The target is ubiquitin-conjugating enzyme E2 C, which works with the anaphase-promoting complex to mark mitotic proteins for destruction. Its site is made mostly of loops, with a short piece of strand and a stretch near the C-terminus, and the binder is a nanobody.

Target sequence: MASQNRDPAAASVAASRKGAEPSGGAARGPVGKRLQQELMTLMMSGDKGISAFPESDNLFKWIGTIHGAAGTVYEDLRYKLSLEFPSGYPYNAPTVKFLTPCYHPNVDTQGNICLDILKDKWSALYDVRTILLSIQSLLGEPNIDSPLNTHAAELWKNPTDTEAGAAPPWW

Starting nanobody: QVQLVESGGGLVQAGDSLRLSCAASGRTSSLSRMGWFRQAPGKERERVASIRISSGRPDYADSVKGRFTISRDNAKRTLYLQMNTLKPEDTAVYYCAALSRTLDTYWGQGTQVTVSS

Backbone model:
Amino acid sequence: MASQNRDPAAASVAASRKGAEPSGGAARGPVGKRLQQELMTLMMSGDKGISAFPESDNLFKWIGTIHGAAGTVYEDLRYKLSLEFPSGYPYNAPTVKFLTPCYHPNVDTQGNICLDILKDKWSALYDVRTILLSIQSLLGEPNIDSPLNTHAAELWKNPTDTEAGAAPPWW
Amino acid sequence: QVQLVESGGGLVQAGDSLRLSCAASGRTSSLSRMGWFRQAPGKERERVASIRISSGRPDYADSVKGRFTISRDNAKRTLYLQMNTLKPEDTAVYYCAALSRTLDTYWGQGTQVTVSS
Repeated sequence: MASQNRDPAAASVAASRKGAEPSGGAARGPVGKRLQQELMTLMMSGDKGISAFPESDNLFKWIGTIHGAAGTVYEDLRYKLSLEFPSGYPYNAPTVKFLTPCYHPNVDTQGNICLDILKDKWSALYDVRTILLSIQSLLGEPNIDSPLNTHAAELWKNPTDTEAGAAPPWW
Repeated sequence: QVQLVESGGGLVQAGDSLRLSCAASGRTSSLSRMGWFRQAPGKERERVASIRISSGRPDYADSVKGRFTISRDNAKRTLYLQMNTLKPEDTAVYYCAALSRTLDTYWGQGTQVTVSS
């Protein structure tokens, strides 16, 4: 995004580097309406093993939950994620991180996720549902050729050892 | 919330068998995995065997496959490790461990297994 003249979201970003400002007014703007629609869509979709909801009264920060799919090493495990929506959403990707420690080739120790749709392949057509489904799919189908966690990636190359890859390192 | 107590360790000779037990108490219904880990002197703790609570599916480290068997008595909430054909390199402190569905981790106090040649 080059420049956003007269964009209230851009002005809010310029006024605060710590993100303390964008509650009330931004929640009623176009980004807030989009996020309310995405919340309704997610609640009505019935997708198994994913959910998300705004944290407290902050529509621009959600807590998501992903259940590990049956047949994967993450089976029965429940992961919390944070989703933080920028003022330029949906044209800018949200920041998505694991809050629950996730030992996986494409997840680092700070919970950062290496997934192209969250970075250079982001599209304004994607929404929270798409993001959560994509991360759920990534858990069972990692990109082992460009890992953030090389030890986990090596374990995935030998499937009989991937149980250790689903738990914290001491598992 | 979950407490684990191991028993069954001891001193044995190479080729012998031992059976370790781990009694689990507390909120055991929240568990997704249980397992046995070991730590030899000067080495890092390593996974020996684990079991999925929902399916009973076991998994073993290559070094113990065919010699060790993990099992669980759901009614008694007890995890077992049957260790056959023990070798001196199996000498370690063995820990029972459990993992909740939300990835909380619980450890027992450990039980010493010593295998003399």

Numbering runs sequentially along each chain, without an antibody scheme. All the structures and binding changes here are a model's predictions, not experimental observations.

On the target, the loop from Thr72 to Leu77 carries two acids, Glu75 and Asp76, and leads into the strand residues Arg78 and Tyr79. Nearby are Thr100 and the tail, which ends in Pro168, Pro169, Trp170 and Trp171. The starting nanobody meets the acidic loop with CDR1 and CDR2, the strand with CDR3, and the tryptophans mainly with CDR3 and framework residues. It serves as the first template, the best design so far, from which each mutant is made and against which it is judged.

The first mutant changes arginine 33 to proline, serine 54 to threonine and leucine 99 to threonine, and is predicted to bind far more weakly. The model cannot place it reliably. In the template, Arg33 of CDR1 hydrogen-bonds to the backbone of the target's Val73 and Glu75, pairs with Glu163 and lies against Trp171. The binder's Ser54 hydrogen-bonds to Asp76, and its Leu99 rests on Trp171. Proline can supply none of arginine's hydrogen bonds and threonine is a poor substitute for leucine against an aromatic ring, so either could contribute to the loss.

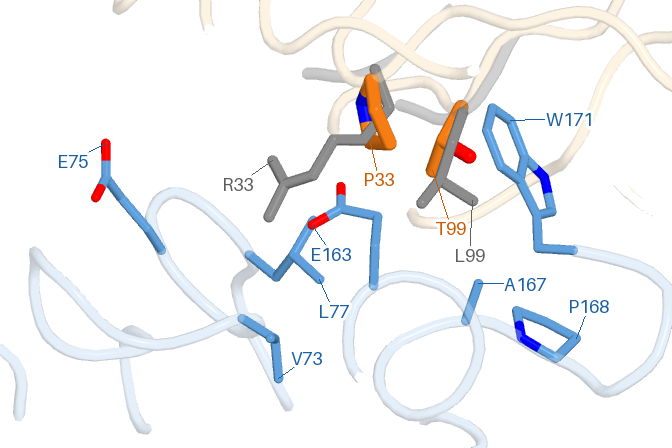
Arginine 33 to proline and leucine 99 to threonine, laid onto the template's pose, with old side chains in gray, new ones in orange, and target residues including Val73, Glu75, Glu163 and Trp171 in blue. Dashes in these pictures mark polar contacts in a single prediction; the text follows the consensus of the predictions, so the two can differ.

Changing arginine 101 to lysine and leucine 103 to valine, both in CDR3, is expected to enhance affinity. The binder's Arg101 makes a backbone-to-backbone hydrogen bond with the target's Arg78, but also presses one positive side chain against another. Lysine keeps the bond without that close approach, which probably eases repulsion. Val103 still covers the target's Leu77, Tyr79 and Thr100, though it lets go of Pro168, and the binder's Leu99 now reaches Leu77. The pair becomes the template.

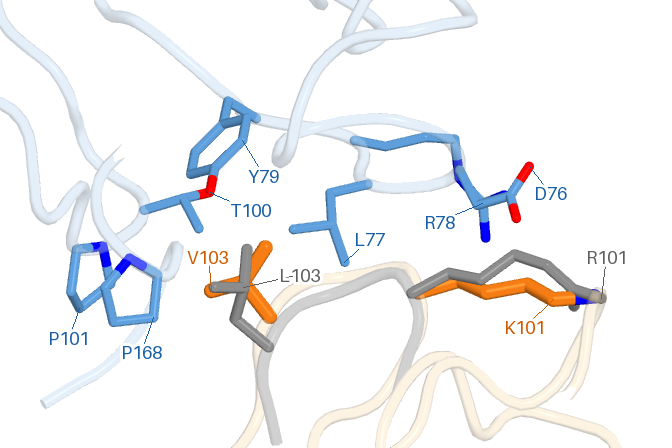
Leucine 103 to valine and arginine 101 to lysine, shown with the target's Leu77, Arg78, Tyr79, Thr100 and Pro168.

At the same positions, lysine 101 to asparagine with valine 103 to glycine is much inferior by the score. No dependable pose emerges. Asparagine could in principle keep the backbone bond to the target's Arg78, so suspicion falls more on glycine, which has no side chain to cover Leu77, Tyr79 and Thr100 and may also loosen CDR3.

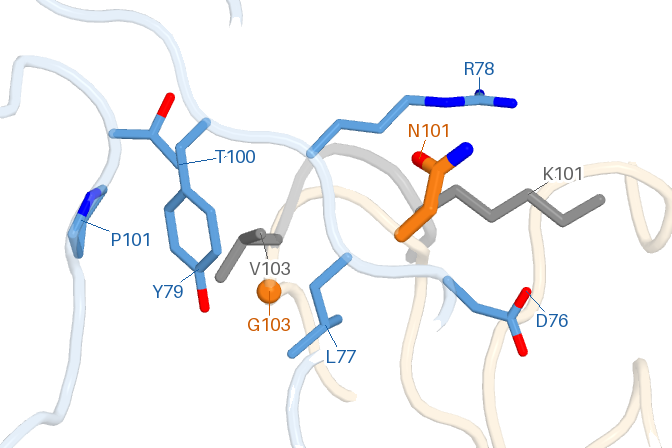
Valine 103 to glycine and lysine 101 to asparagine, beside the target's Leu77, Arg78, Tyr79 and Thr100.

A mutant with serine 32 to asparagine, arginine 52 to tyrosine and arginine 57 to tyrosine is far less likely to bind, by the model. Its placement is uncertain, leaving only the old contacts to go on. The binder's Ser32 just grazes the acidic loop and its Arg57 has no stable partner. Its Arg52, however, forms salt bridges with the target's Glu75 and Glu163 and hydrogen-bonds to the Thr72 backbone, so losing this CDR2 charge is the likeliest cause.

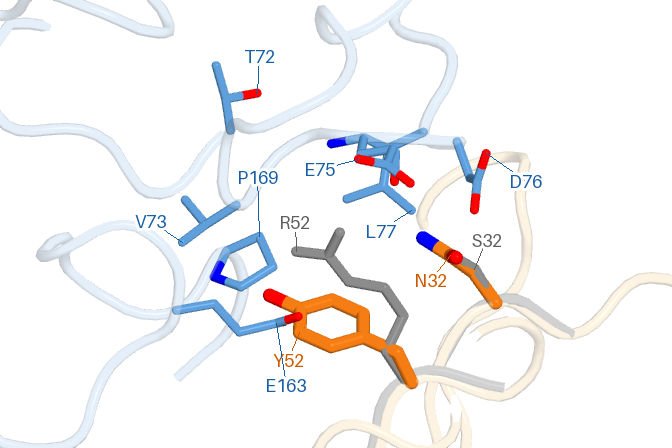
Arginine 52 to tyrosine and serine 32 to asparagine, overlaid on the template's pose near the target's Thr72, Glu75, Asp76 and Glu163.

Serine 54 to isoleucine, threonine 102 to aspartate and threonine 105 to valine together are predicted to be helpful. In CDR3, Thr102 hardly meets the target, whereas Asp102 forms a salt bridge with its Arg78. Thr105 only brushes the target's Trp170, whereas Val105, similar in shape but without the hydroxyl, packs against Trp171. In CDR2, Ile54 exchanges serine's hydrogen bond to the target's Asp76 for packing on that residue, and the binder's Ser32 settles against it too. The charge pair and the nonpolar contact both make chemical sense, though their shares cannot be separated. All three changes enter the template.

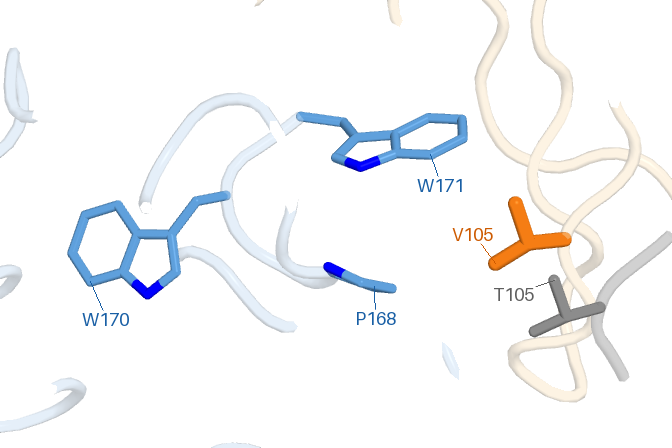
Threonine 105 to valine, with the target's Pro168, Trp170 and Trp171.

From this template, arginine 33 to threonine plus alanine 98 to arginine is expected to reduce affinity sharply. The model finds no convincing arrangement. The binder's Arg33 by now hydrogen-bonds to the backbone of the target's Val73, Glu75 and Pro169 and leans on Leu77, tying loop to tail across a gap that threonine is probably too short to span. Ala98 of CDR3 sits at the very edge of the target's Trp171, and there may be no room there for arginine.

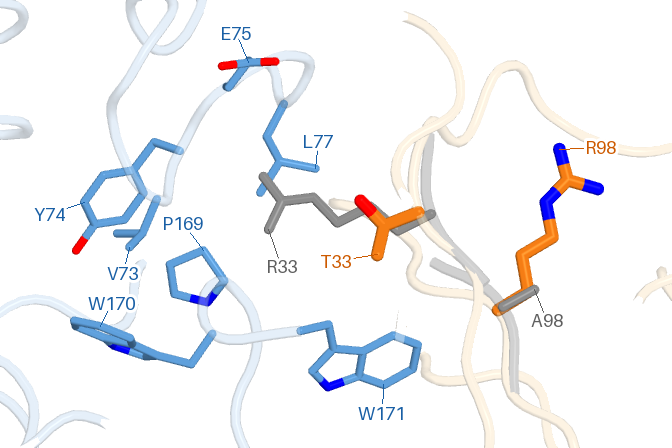
Arginine 33 to threonine and alanine 98 to arginine, set on the template's pose with the target's Val73, Glu75, Leu77, Pro169 and Trp171.

With arginine 52 to isoleucine and aspartate 102 to leucine, the nanobody is predicted to bind much more weakly. Ile52 makes no lasting contact where arginine paired with the target's Glu75, and Leu102 merely rests on the Arg78 that aspartate bridged. The pose moves, bringing the binder's Lys101 close to the like charge of Arg78, and its Arg33 loses the bond to Pro169. The binder's Ser32 and Lys101 find new contacts with Asp76, but these seem poor compensation for the lost salt bridges.

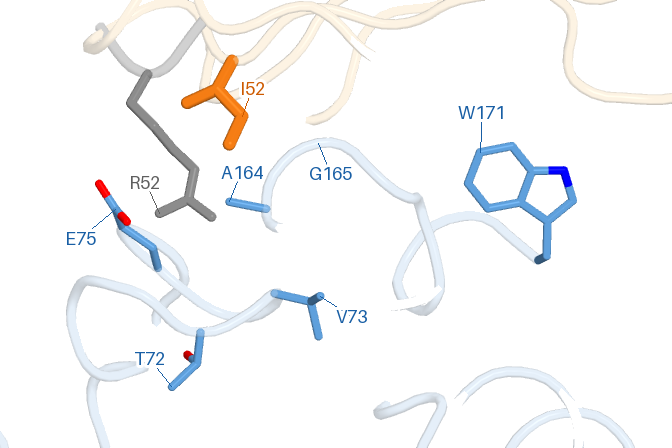
Arginine 52 to isoleucine, near the target's Thr72, Val73 and Glu75.

Alanine 97 to valine and leucine 99 to isoleucine, at the start of CDR3, are predicted to be very harmful. Both positions still touch the target's Trp171, but Ile99 no longer reaches Leu77, and the binder's Val105 slides from Trp171 to Pro168. These modest differences do not fully explain so large a drop. Possibly side chains that branch next to the backbone fit badly around the tryptophan.

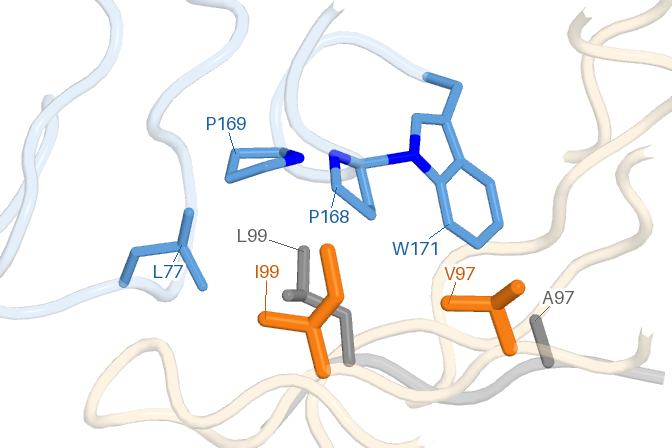
Leucine 99 to isoleucine and alanine 97 to valine, against the target's Leu77, Pro168, Pro169 and Trp171.

Combining alanine 97 to valine with valine 103 to glycine and valine 105 to isoleucine gives a mutant that is far inferior by the score. Val97 stays on the target's Trp171, but Gly103 abandons Leu77, Tyr79, Thr100 and Pro168, and Ile105 lies on Pro168 and Trp170 instead of Trp171. As the nanobody repositions, its Arg33 gives up the backbone of Glu75 and Pro169 and turns to Asp76 and Trp171. The uncovered patch at 103 is a plausible cause, although Val97 also appears in the previous mutant.

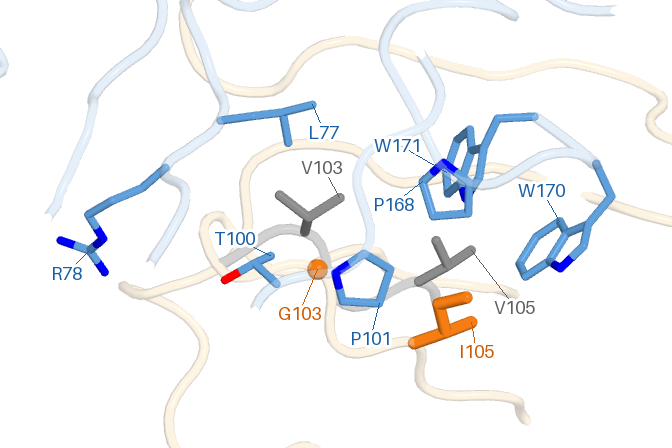
Valine 103 to glycine and valine 105 to isoleucine, with the target's Leu77, Thr100, Pro168, Trp170 and Trp171.

The model rates arginine 33 to lysine, arginine 52 to lysine and aspartate 102 to asparagine as less likely to bind. Lys52 keeps the salt bridge to the target's Glu75, while Asn102 offers Arg78 only a neutral hydrogen bond. Lys33 bonds to the backbone of the target's Pro169 and Trp171 but releases Val73 and Glu75. This suggests that charge alone is not enough at 33, where arginine's broad guanidinium group can serve more backbone carbonyls than lysine's amine.

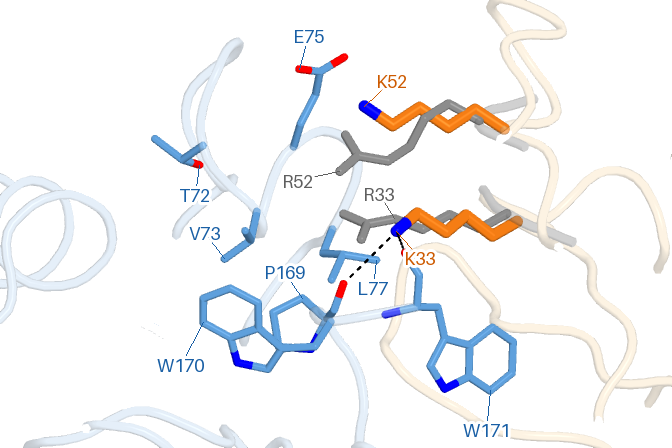
Arginine 33 to lysine and arginine 52 to lysine, shown with the target's Val73, Glu75, Pro169 and Trp171.

A large loss of affinity is expected from isoleucine 54 to alanine, valine 103 to glutamate and valine 105 to proline. The mutant has no trustworthy pose. Alanine offers less surface to the target's Asp76, glutamate brings a charge to the largely nonpolar patch around Leu77 and Tyr79, and proline may distort CDR3 beside Trp171. Any of these could matter.

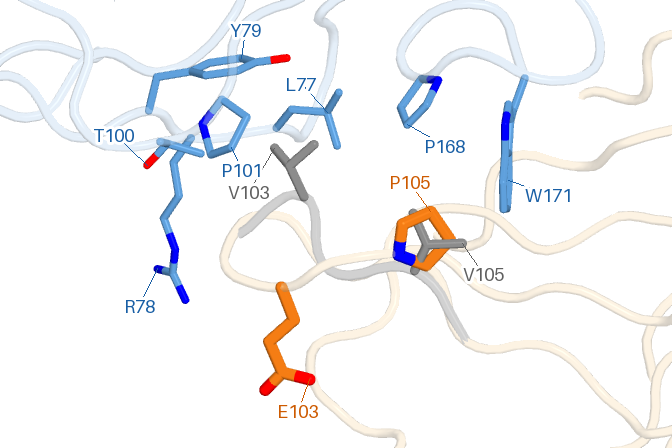
Valine 103 to glutamate and valine 105 to proline, placed on the template's pose beside the target's Leu77, Tyr79, Thr100 and Trp171.

The mutant carrying serine 50 to threonine, alanine 98 to methionine and valine 103 to threonine is predicted to bind far more weakly. Here too the model cannot settle on a complex. Ser50 of CDR2 hydrogen-bonds to the backbone of the target's Trp171, and extra bulk there or at 98 might crowd the tail. Threonine at 103 keeps valine's shape but points a hydroxyl at a patch that appears to prefer hydrocarbon.

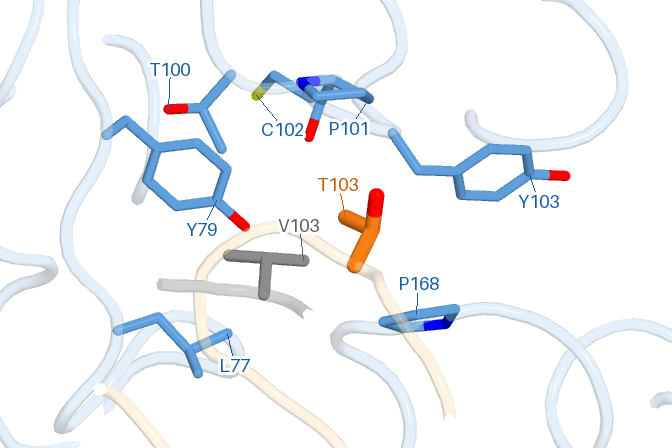
Valine 103 to threonine, superimposed on the template's pose with the target's Leu77, Tyr79, Thr100 and Pro168.

Alanine 98 to valine with aspartate 102 to glutamine is inferior by the score. Val98 has no persistent target contact, and Gln102 only skims the target's Arg78 and Thr100, so the salt bridge is gone. In the altered pose the binder's Arg52 picks up Glu163 and its Phe37 meets Trp170, but Arg33 and Ser50 lose their bonds to the tail's backbone. The result is consistent with a preference for negative charge at 102.

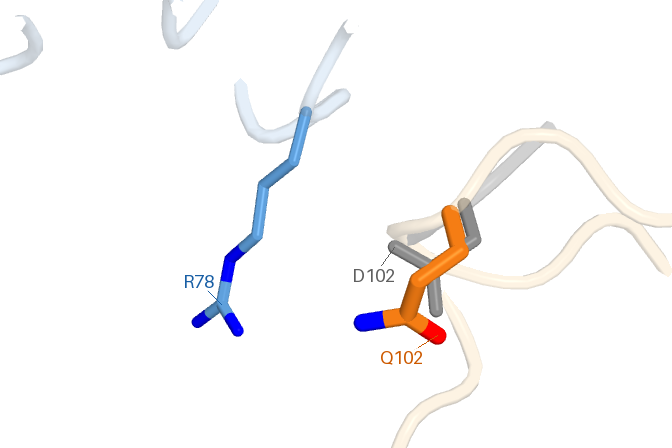
Aspartate 102 to glutamine, next to the target's Arg78.

Changing arginine 52 to asparagine, isoleucine 54 to aspartate and valine 105 to tryptophan is predicted to be severely harmful. With no credible pose, the reasons are conjecture. Asparagine cannot form the salt bridge to the target's Glu75, aspartate sets an acid beside Asp76, and tryptophan may be too large for valine's place against Trp171.

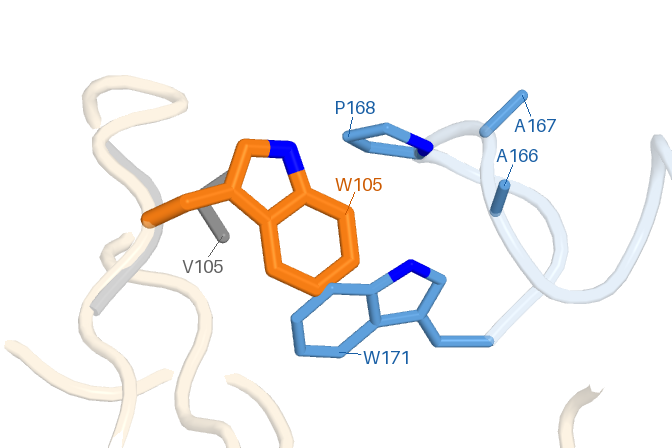
Valine 105 to tryptophan, laid onto the template's pose near the target's Ala166, Ala167, Pro168 and Trp171.

Arginine 33 to tyrosine, arginine 52 to lysine and isoleucine 54 to valine are together expected to reduce affinity. Tyr33 leaves the acidic loop for the target's C-terminal stretch, bonding to the backbone of Gly165 and Ala166 and lying on Pro168 and Trp171. Lys52 moves its salt bridge from Glu75 to Asp76, which Val54 scarcely reaches. The rearranged binder gains a bridge from its Arg57 to Glu163, but its Ser50 loses Trp171 and its Leu99 loses Leu77. The new contacts apparently do not make up for the old ones.

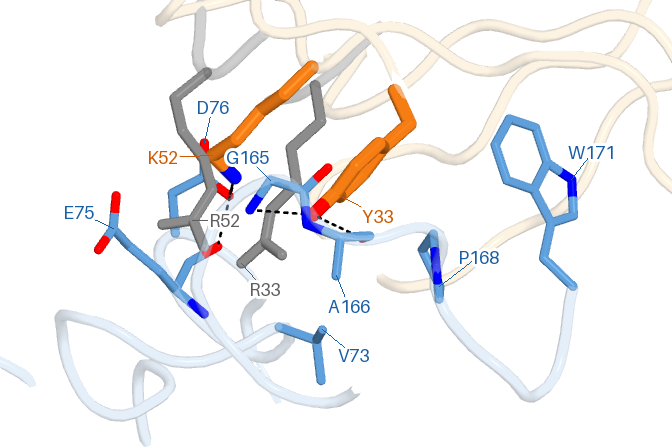
Arginine 33 to tyrosine and arginine 52 to lysine, with the target's Glu75, Asp76, Gly165, Ala166 and Trp171.

The best design overall is therefore the template carrying serine 54 to isoleucine, arginine 101 to lysine, threonine 102 to aspartate, leucine 103 to valine and threonine 105 to valine. It is predicted to bind far more tightly than the starting nanobody, with a confidently modelled interface.

Final nanobody: QVQLVESGGGLVQAGDSLRLSCAASGRTSSLSRMGWFRQAPGKERERVASIRIISGRPDYADSVKGRFTISRDNAKRTLYLQMNTLKPEDTAVYYCAALSKDVDVYWGQGTQVTVSS

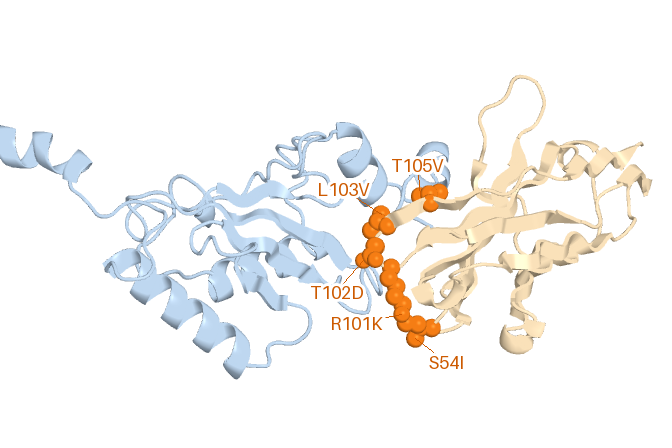
The whole final complex, with the target in pale blue, the binder in pale orange and the side chains that differ from the start as orange spheres.

Since every mutant combines changes, preferences at single positions remain inferences. Along the target's acidic loop, the predictions favor arginine at binder position 33, linking the loop's backbone to Pro169, and a positive side chain at 52, preferably arginine, facing Glu75. Isoleucine at 54 sits well against Asp76. At the target's strand, they favor lysine at 101 with its backbone bond intact, aspartate at 102 opposite Arg78, and a compact nonpolar side chain such as valine at 103 over Leu77, Tyr79 and Thr100. The target's Trp171 is best enclosed by the binder's Ala97, Leu99 and Val105 and the framework's Phe37 and Arg47, with Ser50 holding its backbone. The predictions argue against removing the charges at 33, 52 or 102, putting glycine or a polar residue at 103, and adding bulk or branching at 97 to 99, where the fit around the target's tail seems to leave little room.